Remodelling a nanobody against a HigA antidote protein

A glutamate in a helix, flanked by acidic and hydrophobic neighbours, is the landmark of this site on the HigA family addiction module antidote protein of Azospirillum thermophilum. The binder is a nanobody, numbered sequentially rather than by an antibody scheme. All structures and outcomes here are computed, not measured.

Target sequence: MIGPNPPVHPGEILREEFLVPLNLTAYAVARDCHVPRTRIERLSRCEGPVTADTALRLGRYFGTGPEFWMNLQSLYDLAMAAQAATDIGAIAPRAA

Starting nanobody: QVQLQESGGGLVQAGGSLRLSCAASGSISSNAKMGWYRQAPGKLRELVAAIYILGLIFYADSVKGRFTISRDNAKNTVYLQMNSLKAEDTAVYYCNARDKKGGDSYQYWGQGTQVTVSS

That glutamate is the target's Glu17, which meets the binder's Lys33 in CDR1, Tyr52 in CDR2 and Arg98 in CDR3. Every replacement is made in the binder and judged against the reference, the best design so far.

Replacing Lys33 with Arg, Phe58 with His and Ser105 with Tyr is predicted to make the binder hold less tightly. No reliable pose emerges. Arginine keeps the charge that pairs with target Glu17, but histidine is more polar than the CDR2 ring lying against target Thr64 and Phe68. Ser105, in CDR3, had no steady partner.

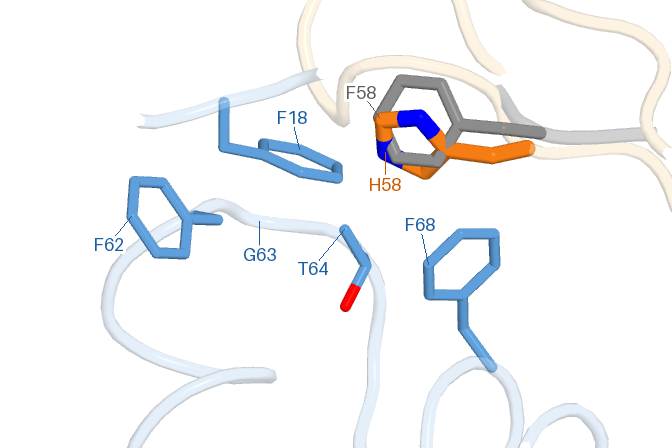
Phe58 to His near target Thr64 and Phe68, with the old side chain gray, the new one orange and target residues blue. Only one of the repeated predictions is pictured each time, with dashes for its possible hydrogen bonds; the description keeps to bonds found in a majority of the models.

Phe58 to Trp with Tyr59 to Ser presumably makes an inferior binder. Its placement is uncertain. Tyr59 only grazed target Gly63, while tryptophan may crowd Thr64 and Phe68.

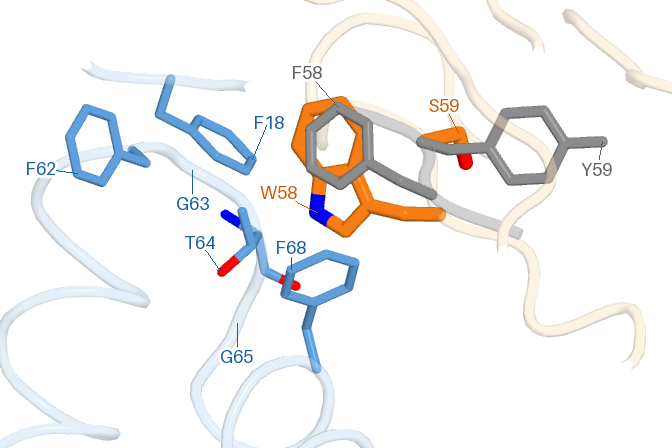
Phe58 to Trp and Tyr59 to Ser near target Gly63, Thr64 and Phe68.

The variant with Tyr59 to Leu and Arg98 to Ile is modelled to engage less strongly. Its pose is unresolved, but isoleucine cannot reproduce arginine's salt bridges to target Glu12 and Glu17.

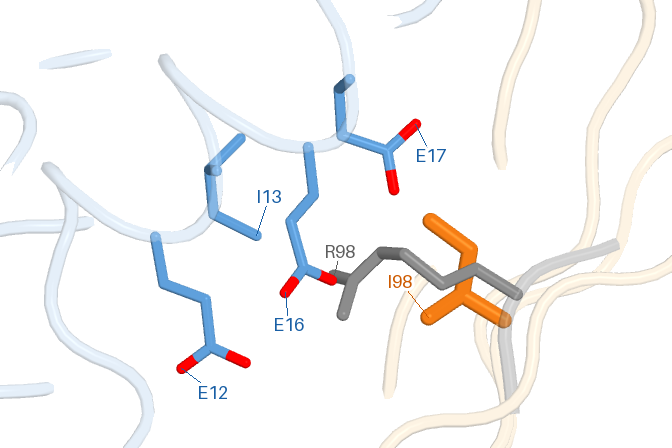
Arg98 to Ile near target Glu12, Glu16 and Glu17.

Introduced together, Lys33 to Val, Leu54 to Pro and Arg98 to Glu compromise predicted affinity. No dependable complex results. Both positive partners of target Glu17 disappear, one becoming an acid, and proline constrains CDR2 where leucine touched target Gly3.

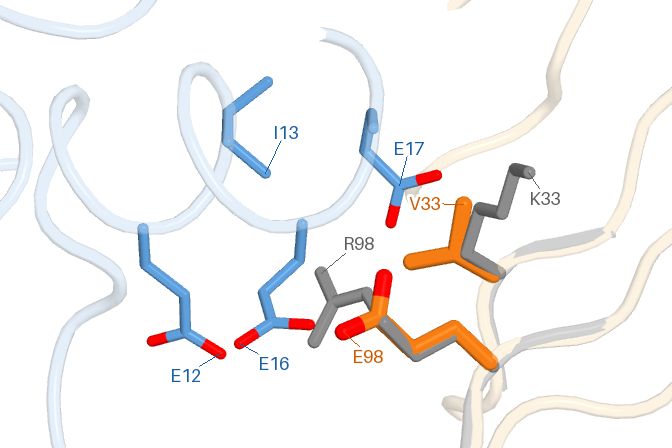
Arg98 to Glu and Lys33 to Val, laid onto the reference pose near target Glu12 and Glu17.

Expected binding after Lys33 to Tyr, Tyr52 to Val and Phe58 to Trp is weaker. The model finds no convincing arrangement. Tyrosine cannot keep the lysine's salt bridge, and valine may be too short to span target Ile13, Glu17 and Phe68.

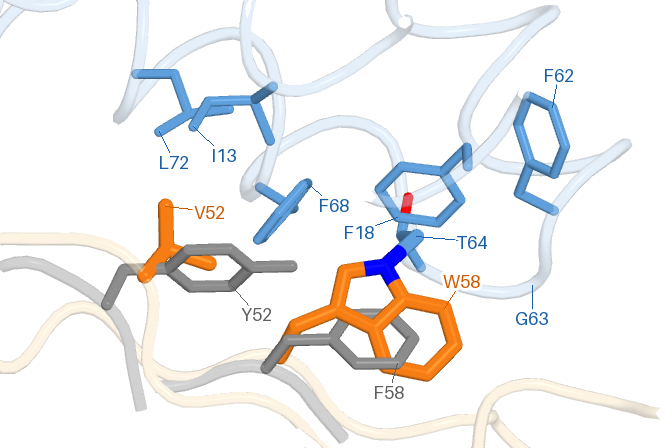
Phe58 to Trp and Tyr52 to Val near target Ile13, Phe18 and Phe68.

Tyr52 to Asp, Tyr59 to Asp and Ser105 to Arg loosen the predicted grip. The pose is undetermined, though an acid at 52 would plausibly repel target Glu17 and cover Ile13 and Phe68 poorly.

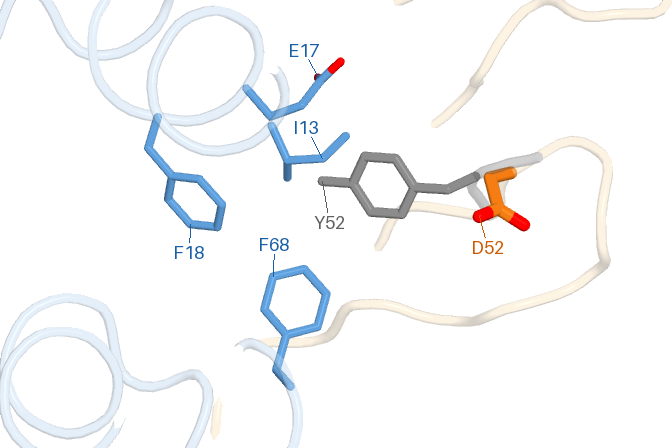
Tyr52 to Asp, laid onto the reference pose near target Ile13, Glu17 and Phe68.

Leu54 to Gln with Gln107 to His yields a far superior binder in the prediction. Where leucine touched target Gly3, Gln54 rests on Pro4 and hydrogen bonds to the backbone of Asn5. In CDR3, Gln107 bonded to the backbone of target Glu16; histidine also bonds to that residue and lays its ring against Glu16, Val20 and Pro21. Binder Tyr52 and Asp61 gain hydrogen bonds too, although some CDR2 packing is lost. Each new side chain combines polar bonding with packing, which may explain their joint benefit. Both are carried into the new reference.

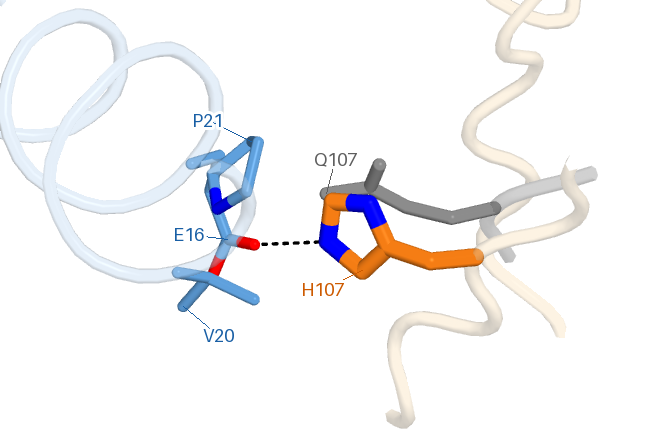
Gln107 to His near target Glu16, Val20 and Pro21.

The variant with Tyr52 to Lys, Gln54 to Thr and Phe58 to Met is computed to engage far less strongly. No trustworthy pose remains. Flexible chains replace the rings that covered target Ile13, Phe68 and Leu72, and threonine may not reach Asn5.

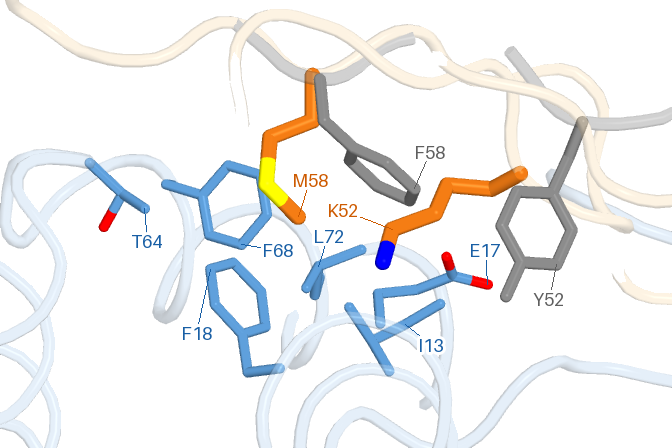
Tyr52 to Lys and Phe58 to Met, laid onto the reference pose near target Ile13, Phe68 and Leu72.

Introduced alone, Tyr52 to Arg lowers predicted affinity. Arginine still touches target Ile13 and exchanges tyrosine's hydrogen bond to Glu17 for salt bridges to Glu12 and Glu17. However, binder Arg98 loses its own bridge to Glu17, and His107 leaves target Pro21. The arginines may compete, so an acidic surface does not necessarily reward added positive charge.

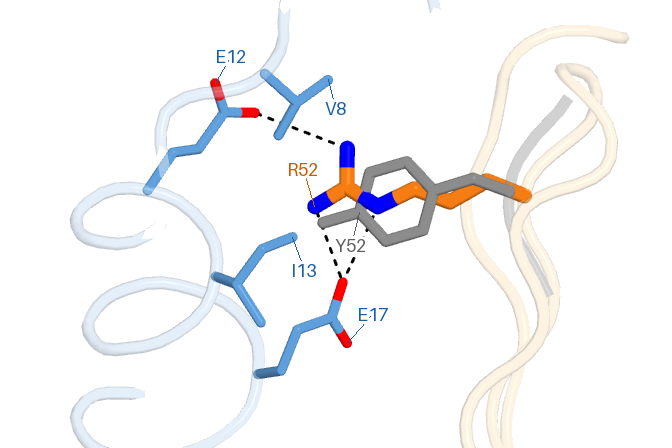
Tyr52 to Arg near target Glu12, Ile13 and Glu17.

Modelled binding after Phe58 to Tyr is much weaker. The ring keeps target Phe68 but trades Ile13 and Leu72 for Thr64, while binder His107 loses target Val20 and Pro21. The added hydroxyl seems to fit poorly and shift the binder.

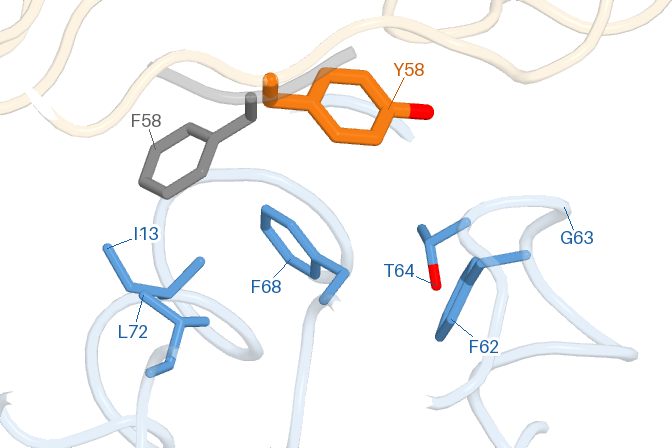
Phe58 to Tyr near target Ile13, Thr64, Phe68 and Leu72.

Tyr52 to Phe, Arg98 to Asn and Ser105 to Asn are predicted to tighten binding. Phe52 gives up the hydrogen bond to target Glu17 but adds Phe68 to its packing on Ile13 and Glu17. Asn98 replaces arginine's salt bridges with a hydrogen bond to Glu17, and Asn105 packs against target Glu16, which serine only brushed. Neutral amides can apparently serve these acids, though no single replacement can take the credit. All three enter the reference.

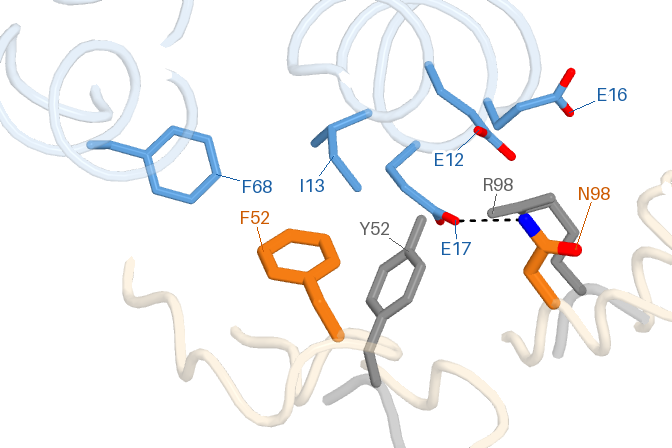
Tyr52 to Phe and Arg98 to Asn near target Ile13, Glu17 and Phe68.

Phe58 to Gly presumably makes a superior binder. The ring lay on target Thr64 and Phe68, whereas glycine scarcely reaches Phe68. Its neighbours gain, however: binder Phe52 now meets target Phe18, Ile53 meets Val8, and Leu56 meets Asn71. Removing the side chain probably lets CDR2 settle more closely, showing that a residue in contact can still be an obstacle. This variant becomes the reference.

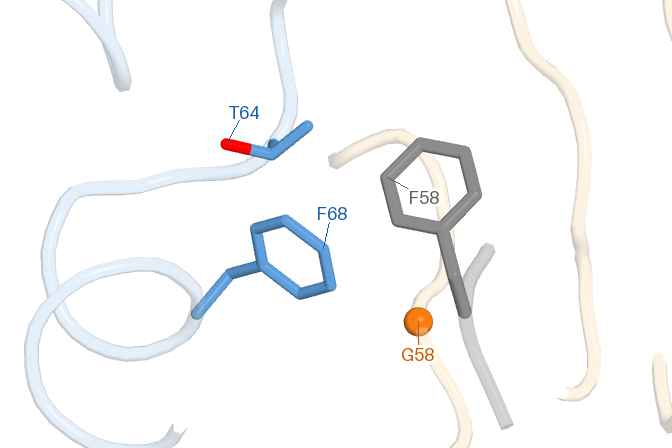
Phe58 to Gly near target Thr64 and Phe68.

The variant with Phe52 to Tyr and Tyr59 to Glu is expected to engage less strongly. Tyr52 keeps target Glu17 and Phe68 but loses Ile13 and Phe18, and position 59 stays marginal. Binder Ile53 and Gln54 gain contacts near the target's N terminus, while Leu56 leaves Asn71 and Asn105 loses a hydrogen bond to Glu16. The hydroxyl may suit this greasy patch poorly, though the added acid could also contribute.

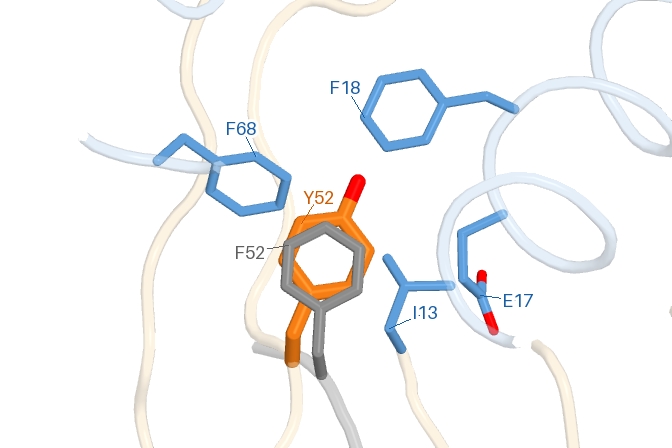
Phe52 to Tyr near target Ile13, Glu17, Phe18 and Phe68.

Introduced together, Gly58 to Asp and His107 to Tyr severely compromise computed affinity. Aspartate presses a charge against target Phe68, where glycine left room. Tyr107 keeps the hydrogen bond to target Glu16 and the contact with Val20, but no longer packs on Glu16. Binder Leu56 and Lys100 lose packing on Asn71 and Glu12, respectively. Either replacement could be responsible.

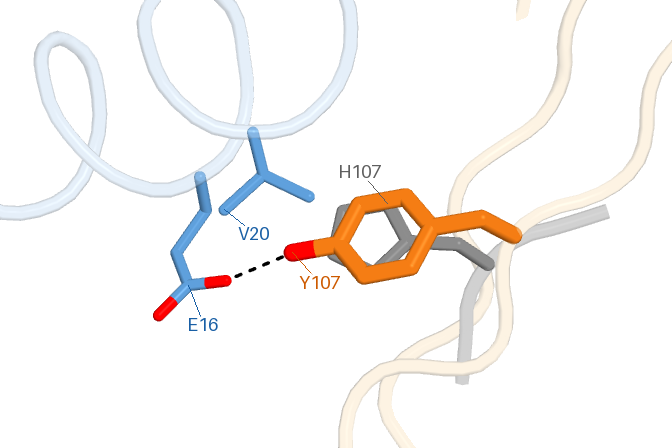
His107 to Tyr near target Glu16 and Val20.

Predicted binding after Gln54 to Glu and Asp99 to Glu is far weaker. Residue 54 keeps target Pro4 but moves from Val8 to Gly3, and residue 99, in CDR3, has no steady partner before or after. Binder Leu56 and Lys100 lose the same packing, although His107 regains target Pro21. A charge beside these nonpolar residues may be costly, but the contacts hardly explain so large a drop.

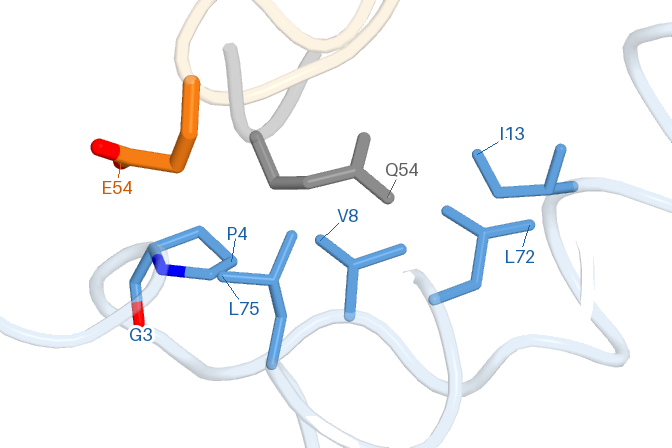
Gln54 to Glu near target Gly3, Pro4 and Val8.

Phe52 to Met with Ile53 to Ala makes the binder hold far less tightly in the model. Methionine keeps target Ile13, Glu17 and Phe68 but misses Phe18, and alanine still touches Val8 with less surface. Binder Lys33 loses its salt bridge to target Glu17, and Asn98 its packing there. Reduced bulk in CDR2 may unsettle the neighbouring polar contacts.

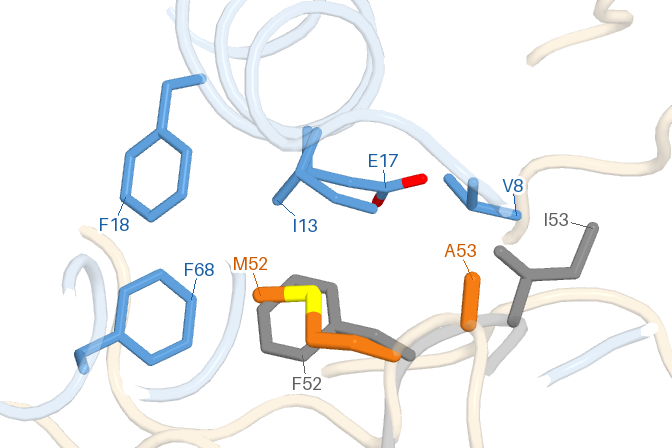
Phe52 to Met and Ile53 to Ala near target Val8, Ile13, Phe18 and Phe68.

Gln54 to Ile, Tyr59 to His and Asn105 to Ser presumably make an inferior binder. Isoleucine retains target Pro4 and Val8, and position 59 remains peripheral. Serine gives up asparagine's hydrogen bond and packing with target Glu16, a plausible cause, although binder Leu56 also leaves Asn71.

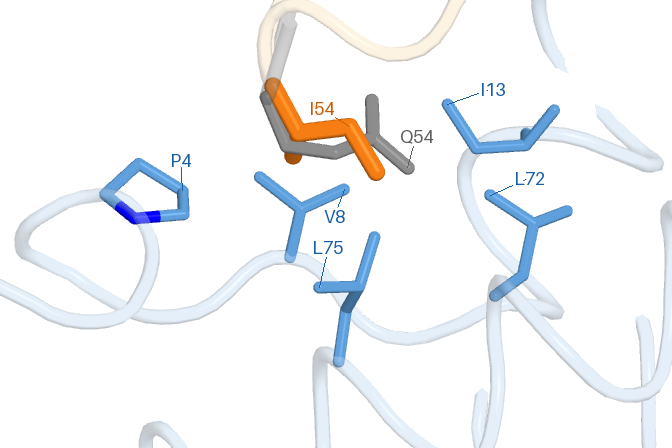
Gln54 to Ile near target Pro4 and Val8.

The best design is therefore the Phe58 to Gly variant, which carries Phe52, Gln54, Gly58, Asn98, Asn105 and His107. It has a confidently modelled interface and is predicted to bind far better than the starting nanobody.

Final nanobody: QVQLQESGGGLVQAGGSLRLSCAASGSISSNAKMGWYRQAPGKLRELVAAIFIQGLIGYADSVKGRFTISRDNAKNTVYLQMNSLKAEDTAVYYCNANDKKGGDNYHYWGQGTQVTVSS

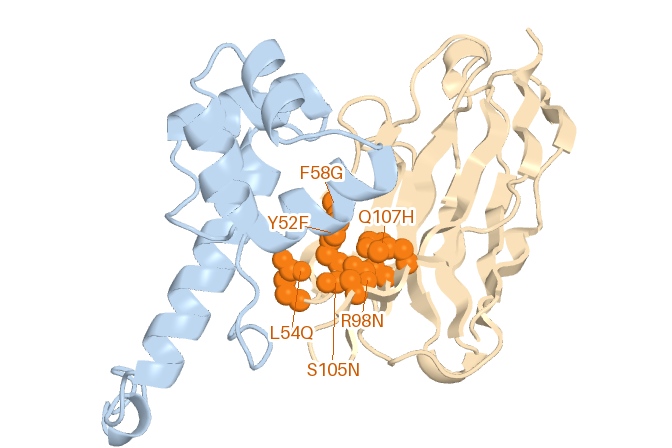
The whole final complex, with the target pale blue, the binder pale orange and side chains that differ from the start as orange spheres.

Along the target's acidic helix, the predictions favor a mixture of charged and neutral partners: Lys33 and Asn98 for Glu17, Lys100 for Glu12, and Asn105 and His107 for Glu16, with the histidine also covering Val20. On the hydrophobic side they favor Phe52 against target Ile13, Phe18 and Phe68, with no side chain at 58. Binder Ile53 and a neutral Gln54 cover target Val8 and Pro4, while Leu56 lies against Phe68, Asn71, Leu72 and Leu75. The unchanged framework adds Tyr37, Arg45, Leu47 and Trp109 around target Phe18, Pro21 and Leu22, and Asp61 and Lys64 along the loop from Gly63 to Gly65.

The predictions argue against arginine at 52 and tyrosine at 58. Less certainly, because these came with other replacements, they discourage acids in CDR2, smaller side chains at 52 and 53, and loss of the lysine at 33.